Mutations in a helical minibinder against a nuclear transport factor 2 family protein

A phenylalanine on a β-strand, touched by both helices of the binder, marks the centre of this site on a nuclear transport factor 2 family protein from Hyphomicrobiales. Other hydrophobic strand residues surround it, with loops and charged side chains at the rim. All structures, and all judgements of whether a mutation strengthens, weakens or preserves binding, are computed rather than measured.

Target sequence: MTQPSSLAEAVRRYYRAYETKDREEIEALLTPDFRFSSPLDDRIDRATYFAKCWPNSERTRSFDIKRLWERDGEVFVHYELTPISGDSFQNAELLIGDSNRIREVFVFFGRGRGTVGDNATTGGPAAAIA

Starting binder, 78 residues: EEEEEEEEEEEDIEEMVEILEEAMEEYNKYLAEELEEARRSPLGKDPERRREIERRYKRRMERNARLIRRIIRKIRRR

Modelled complex:
């Protein structure tokens, strides 16, 4: 029930929710009109995101946020994702806020991520888990 | 003190810009591979479908370039 005090806090909690598999937490962090984009998904809505992308949380061990920068209601994040199985990889993401909740996320794959794997058929922060 | 702080901020900004530029390069590489695969598919053999596929990829590339350029502009703004 604690509303984030900043967009940066909301964003850190967003990745934490994947680590803890806490769907109620992430639902509270996103706006009702939330949209998600990645190389695999193009502005999918909130319902589709939870059906297609959120299950990747079951394959996520941890996020190591290397860099987080916030300005004008937007956050840029560079992180390393360690899946439960397989190699770690890095992504860059832009998260657009609205009243300290996340309204839109864009995922950009990191270095060497041009190949489709098992997890590439599902979106989300972990969309590129191989 | 003020000059030192400004230099550290500029180094941090440049690193973030490099990360964003690399991400754009990787994204474009991914899309180019997806486009080539789509061209070889049965849908890519139909001229009308092929043009539709190519327009869709072009729009996605252009949108992401605008987003990254906007982020870089914000990062560099003082």
């Amino acid at each position: 029930m604690t509303q984030p005090s900043s967009l940066a806090e909301a964003v850190r909690r967003y990745y934490r929710a994947y680590e803890t598999k806490d769907r109620e937490e992430i639902e509270a962090l996103l706006t009702p009109d939330f949209r998600f984009s990645s190389p695999l998904d193009d502005r999918i809505d909130r319902a589709t995101y939870f059906a297609k992308c959120w299950p990747n949380s079951e394959r996520t061990r941890s996020f190591d946020i290397k860099r987080l920068w916030e300005r004008d209601g937007e956050v840029f994040v560079h992180y390393e994702l360690t899946p439960i199985s397989g190699d770690s990889f890095q992504n860059a993401e832009l998260l657009i806020g609205d009243s300290n909740r996340i309204r839109e996320v864009f995922v950009f794959f990191g270095r060497g991520r041009g190949t489709v794997g098992d997890n590439a058929t599902t979106g989300g922060p972990a969309a590129a888990i191989a | 003190e003020e000059e030192e702080e400004e230099e550290e901020e500029e180094e941090d900004i440049e690193e973030m810009v490099e990360i964003l530029e690399e991400a754009m390069e990787e994204y474009n590489k991914y899309l180019a591979e997806e486009l080539e695969e789509a061209r070889r598919s049965p849908l890519g053999k139909d001229p009308e479908r092929r043009r539709e596929i190519e327009r869709r990829y072009k729009r996605r590339m252009e949108r992401n370039a605008r987003l990254i350029r906007r982020i870089i502009r914000k990062i560099r703004r003082r």

The central phenylalanine is target F108. Binder helix 1 runs from target R67 and W69 across the sheet to the P39 loop, and helix 2 returns past target D42, F106 and E74. Each design is made from the best so far, called the template.

The predicted binding verdict on Y27H in the binder is an improvement. On helix 1, the smaller histidine keeps the tyrosine's contact with target P39 and also meets F108. A closer fit there may outweigh the contacts lost between binder E26 and target R111 and between binder Y30 and target G114. Y27H enters the template.

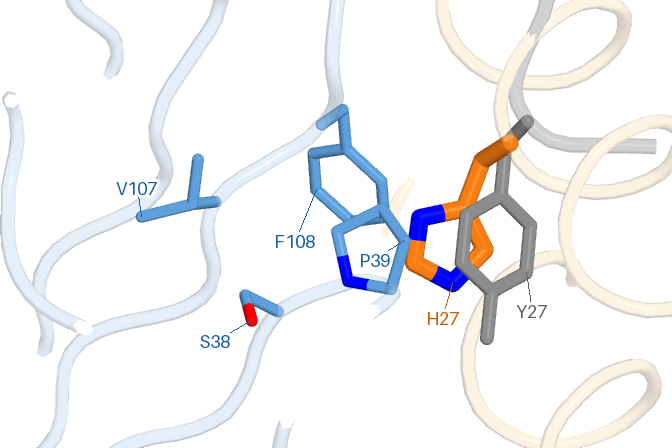
Y27H, with the old side chain in gray, the new one in orange and target S38, P39, V107 and F108 in blue. Here and below, any dashes link polar atoms that lie close in one sampled model; only those that persist from model to model count as bonds in the text.

Introducing M16L and E26I into helix 1 is expected to lower binding. Methionine lies against target R67, W69 and F76, whereas the shorter, branched leucine reaches only R67. The isoleucine gains packing with target F109 and G110, so the lost aromatic contacts at position 16 are the likelier cause. The template is unchanged.

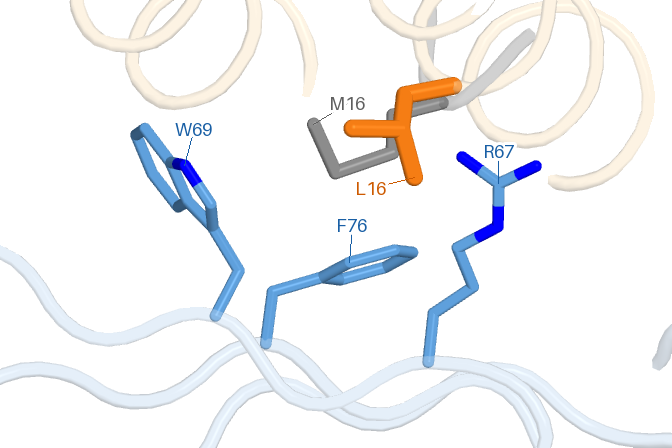
M16L beside target R67, W69 and F76.

N64R, K74A and I75F, all on helix 2, together weaken predicted binding. The arginine adds a hydrogen bond to the backbone of target V107, and the phenylalanine extends from target W69 to R71. Alanine, however, gives up the lysine's salt bridge with target E74 and its contact with W69, which may outweigh those gains. None of the three is kept.

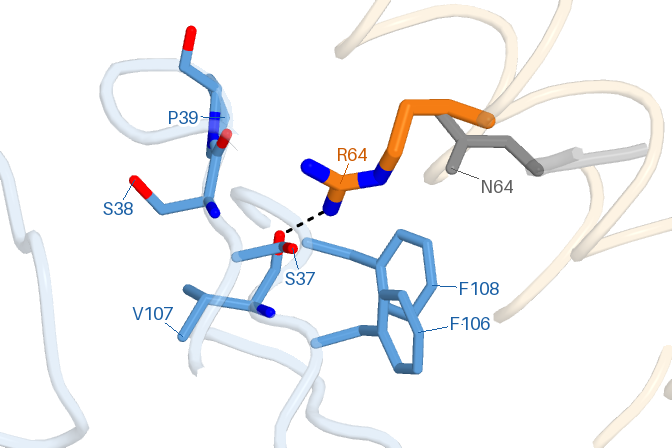
N64R with target S38, P39, V107 and F108.

For R70H with K74R, the computed verdict is worse binding. On helix 2, the new arginine preserves the salt bridge from position 74 to target E74, but histidine, shorter and mostly neutral, loses the one from position 70. The binder also shifts, drawing its H27 away from target F108 and its Y30 away from target P39. Either effect could contribute, and the template stands.

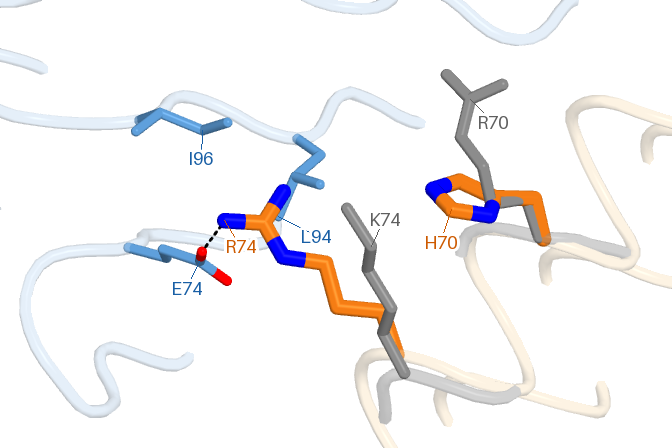
K74R and R70H near target E74, L94 and I96, with the old binder laid onto the new pose.

Introducing I19F, E22D and E34D into helix 1 is predicted to raise binding. Isoleucine touches target F76 and H78, while the broader phenylalanine leaves F76 and settles among H78, Q90, N91, A92 and G110. Binder D22 retains the salt bridge to target R111 and now also rests against it, and position 34 has no lasting contact in either form. The ring is the most plausible contributor, although it is not tested alone. All three mutations are carried forward.

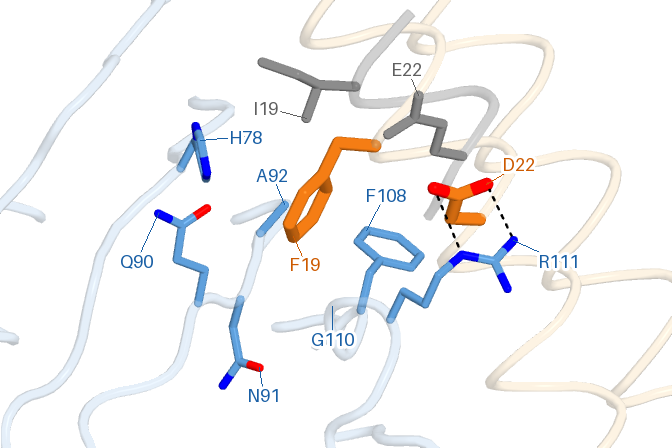
I19F and E22D with target H78, Q90, N91, A92, G110 and R111.

R60K and I71G on helix 2 greatly weaken modelled binding. Glycine removes a side chain that sits among target F76, L94 and F108, and it generally destabilizes helices. At position 60, a salt bridge to target D42 gives way to one with D118, and the binder shifts. A gap in the hydrophobic centre probably accounts for much of the loss. Both mutations are dropped.

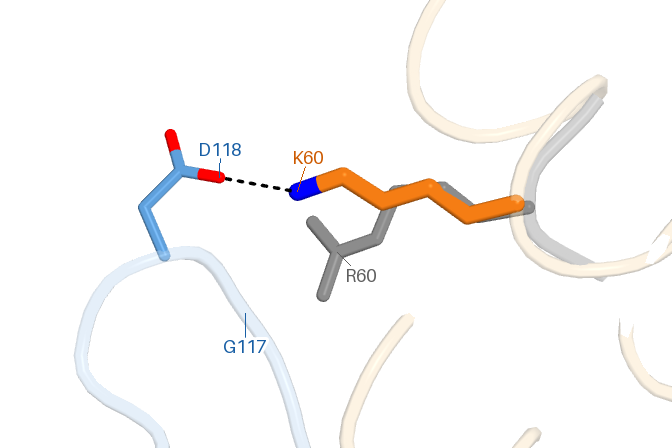
R60K near target G117 and D118, with the old binder laid onto the new pose.

For L20A, E33K and R77K, the predicted verdict is weaker binding. Alanine on helix 1 still touches target F76 but offers less nonpolar surface, and the lysines only graze target G117 and R71. Salt bridges from binder D12 to target R67 and from binder D22 to target R111 also disappear, so the cost may be spread over several positions. The template stays.

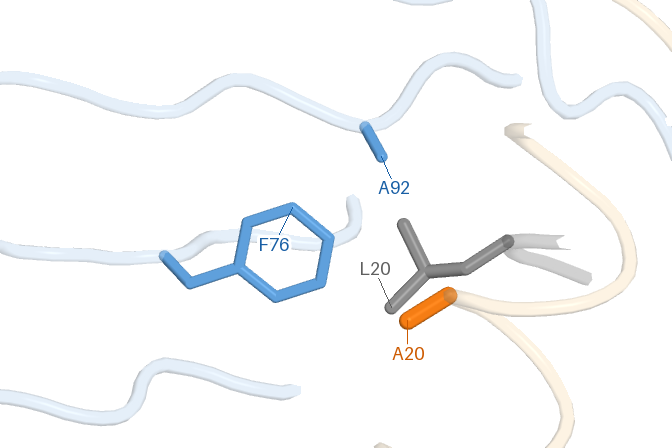
L20A beside target F76 and A92.

Introducing R60Q and K74M into helix 2 is expected to reduce binding. Glutamine remains against target D42 but cannot form the arginine's salt bridge. Methionine keeps a backbone hydrogen bond to target R71 while losing the lysine's pairing with D72 and E74. These acidic patches appear to prefer positive partners, and neither mutation is retained.

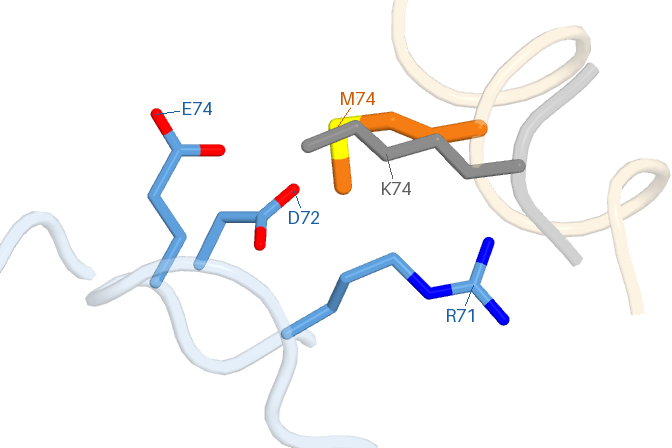
K74M with target R71, D72 and E74.

Y30I, R70F and K74L weaken computed binding. On helix 1, isoleucine keeps the tyrosine's contacts with target P39 and F109 but trades L40 for G114. On helix 2, both salt bridges to target E74 vanish, and the hydrophobic replacements find almost nothing to touch. This again suggests that the rim rewards complementary charge. The template is unchanged.

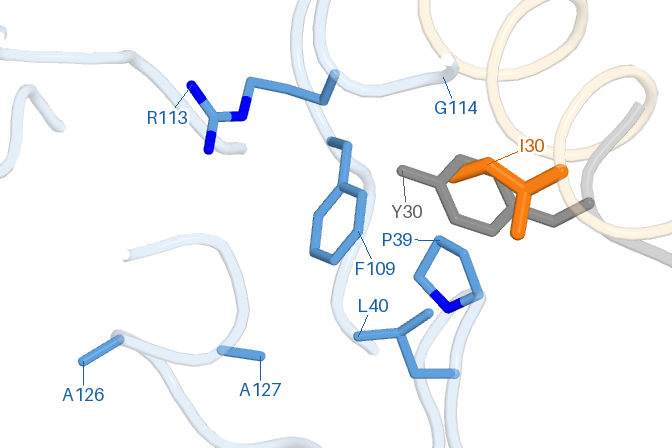
Y30I among target P39, L40, F109 and G114.

The modelled verdict on L20F alone is worse binding. Leucine on helix 1 rests on target F76, whereas phenylalanine leaves it for A92 and F108. Binder K74 also loses its salt bridge to target D72. Leucine may simply fit this part of the sheet better than a rigid ring, and it stays in the template.

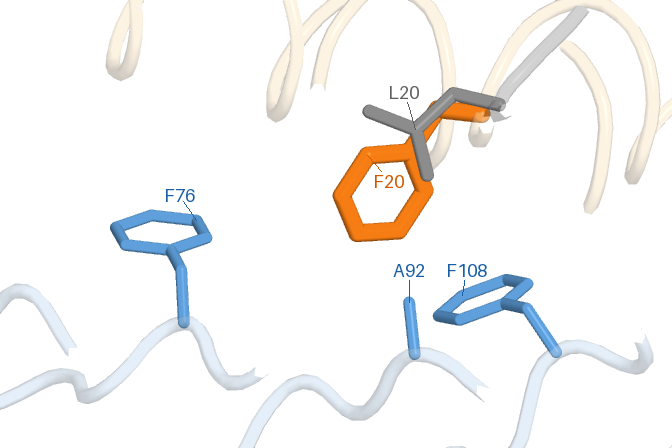
L20F with target F76, A92 and F108.

Introducing L67F is predicted to lower binding sharply. Both side chains lie against target F106 from the middle of helix 2, and the contacts do not explain the difference. Crowding by the larger ring is one possibility. Leucine is retained.

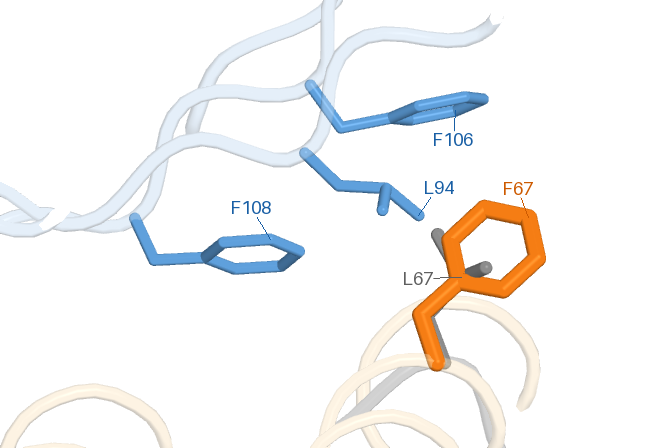
L67F beside target L94, F106 and F108.

E26I and I75F together improve predicted binding. On helix 1, glutamate touches only target R111, while isoleucine covers F109 and G110 as well. At the end of helix 2, phenylalanine keeps the contact with target W69 and adds R71 and F76. Both seem to extend the hydrophobic interface, though their shares cannot be separated. Each appeared earlier in a losing design, which suggests that the accompanying mutations or the older template were responsible there. Both join the template.

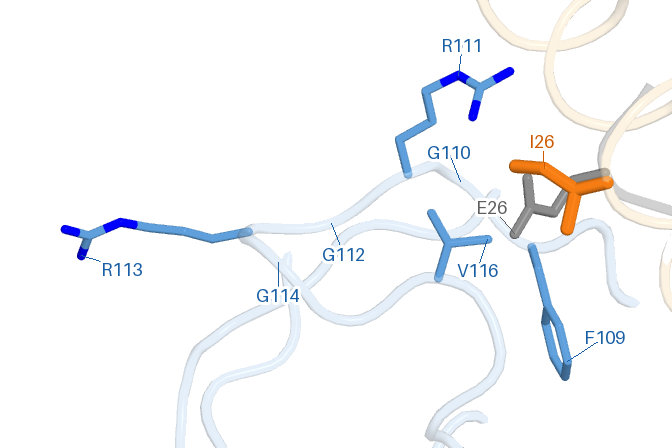
E26I against target F109, G110, R111 and neighbouring loop residues.

For E15I, F19S and I68Y, the computed verdict is far worse binding. The binder can no longer be placed reliably, so its new contacts are unknown. In the template, binder E15 pairs with target R67, binder F19 fills the niche beside target H78, and binder I68 touches target F108. Losing a charge, removing a ring and adding bulk at the centre could each do harm. The design is discarded.

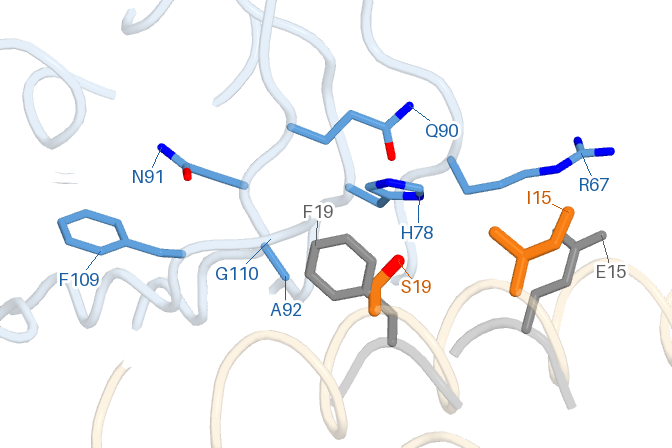
F19S and E15I with target R67, H78, Q90, A92 and F109.

Introducing F19T, D22E and I71M is expected to lower binding greatly. Threonine reaches only target F76 and H78, abandoning most of the phenylalanine's niche. Glutamate preserves the salt bridge to target R111, while methionine keeps target F76 and L94 but exchanges F108 for E74. Poorer packing at binder positions 19 and 71 is the likely cause, and the template stands.

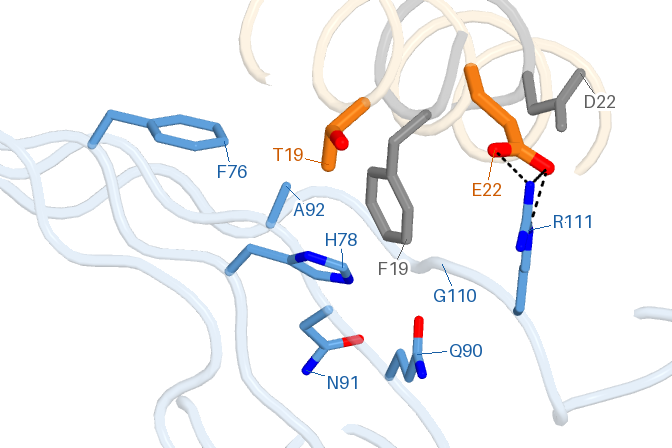
F19T and D22E near target F76, H78, A92 and R111.

D34Q, N64R and R78Q have essentially no effect on predicted binding. Binder Q34, on helix 1, gains a hydrogen bond to the backbone of target P39. Binder R64 bonds to the backbones of target S38 and V107 and lies against F108, while the terminal glutamine makes no persistent contact. The new bonds may only repay the cost of taking polar groups out of water. These mutations are not adopted.

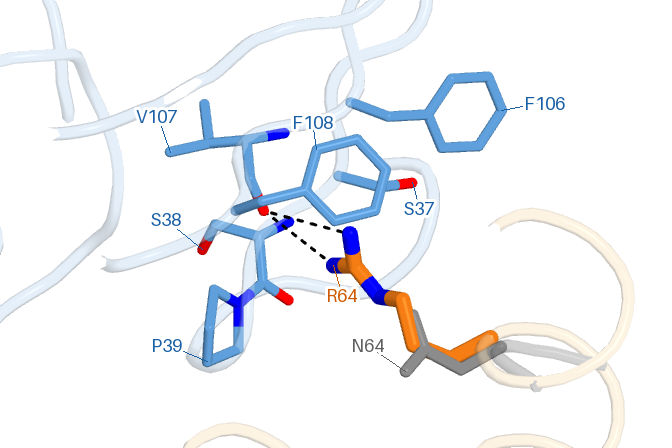
N64R beside target S38, P39, V107 and F108.

The predicted verdict on E15A, F19L and R77D is much weaker binding. Alanine loses the salt bridge to target R67, and leucine retains only target H78 and A92 from the ring's niche. In the binder's tail, aspartate lacks the earlier backbone hydrogen bond to target R71. Hydrophobicity alone may not suffice at position 19, although the polar losses could share the blame. The template is kept.

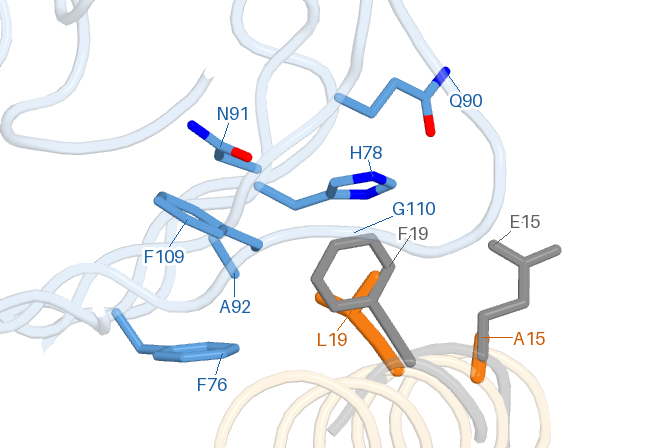
F19L and E15A with target H78, Q90, N91, A92, F109 and G110.

The best design overall carries I19F, E22D, E26I, Y27H, E34D and I75F. It is predicted to bind far better than the starting design, and its interface is modelled with confidence.

Final binder: EEEEEEEEEEEDIEEMVEFLEDAMEIHNKYLAEDLEEARRSPLGKDPERRREIERRYKRRMERNARLIRRIIRKFRRR

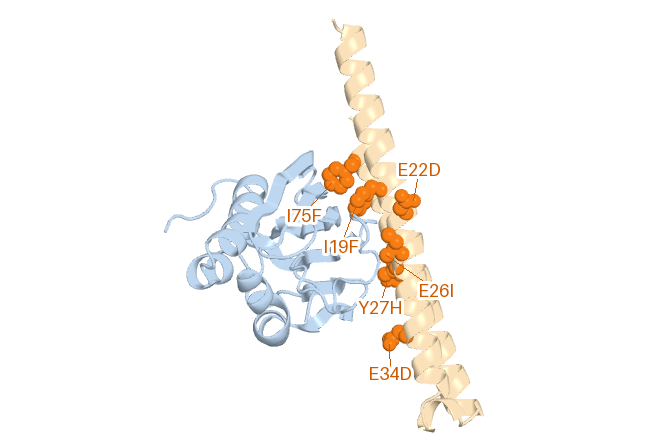
The whole final complex, with the target in pale blue, the binder in pale orange and side chains that differ from the start as orange spheres.

For this target, the predictions favor a closely fitted hydrophobic face with aromatic rings in particular places. Binder F19 occupies the niche between target H78, A92 and G110, and binder F75 meets target W69 and F76. Every design that replaces F19 fares far worse, although each carries other mutations too. Aliphatic side chains suit the centre, where binder L20, L67 and I71 surround target F108. Binder M16, I26 and Y30 spread the packing toward target W69, F109 and P39, and histidine is preferred to tyrosine at position 27.

At the rim, the predictions favor complementary charge. Acidic binder residues 12 and 15 face target R67, and 22 and 25 face target R111. Basic binder residues 60 and 63 face target D42, and 70 and 74 face target E74. The changes to avoid are phenylalanine at 20 or 67, each unfavorable on its own, and, on the evidence of combined mutations, smaller side chains at 19, 20 or 71 and loss of positive charge along helix 2.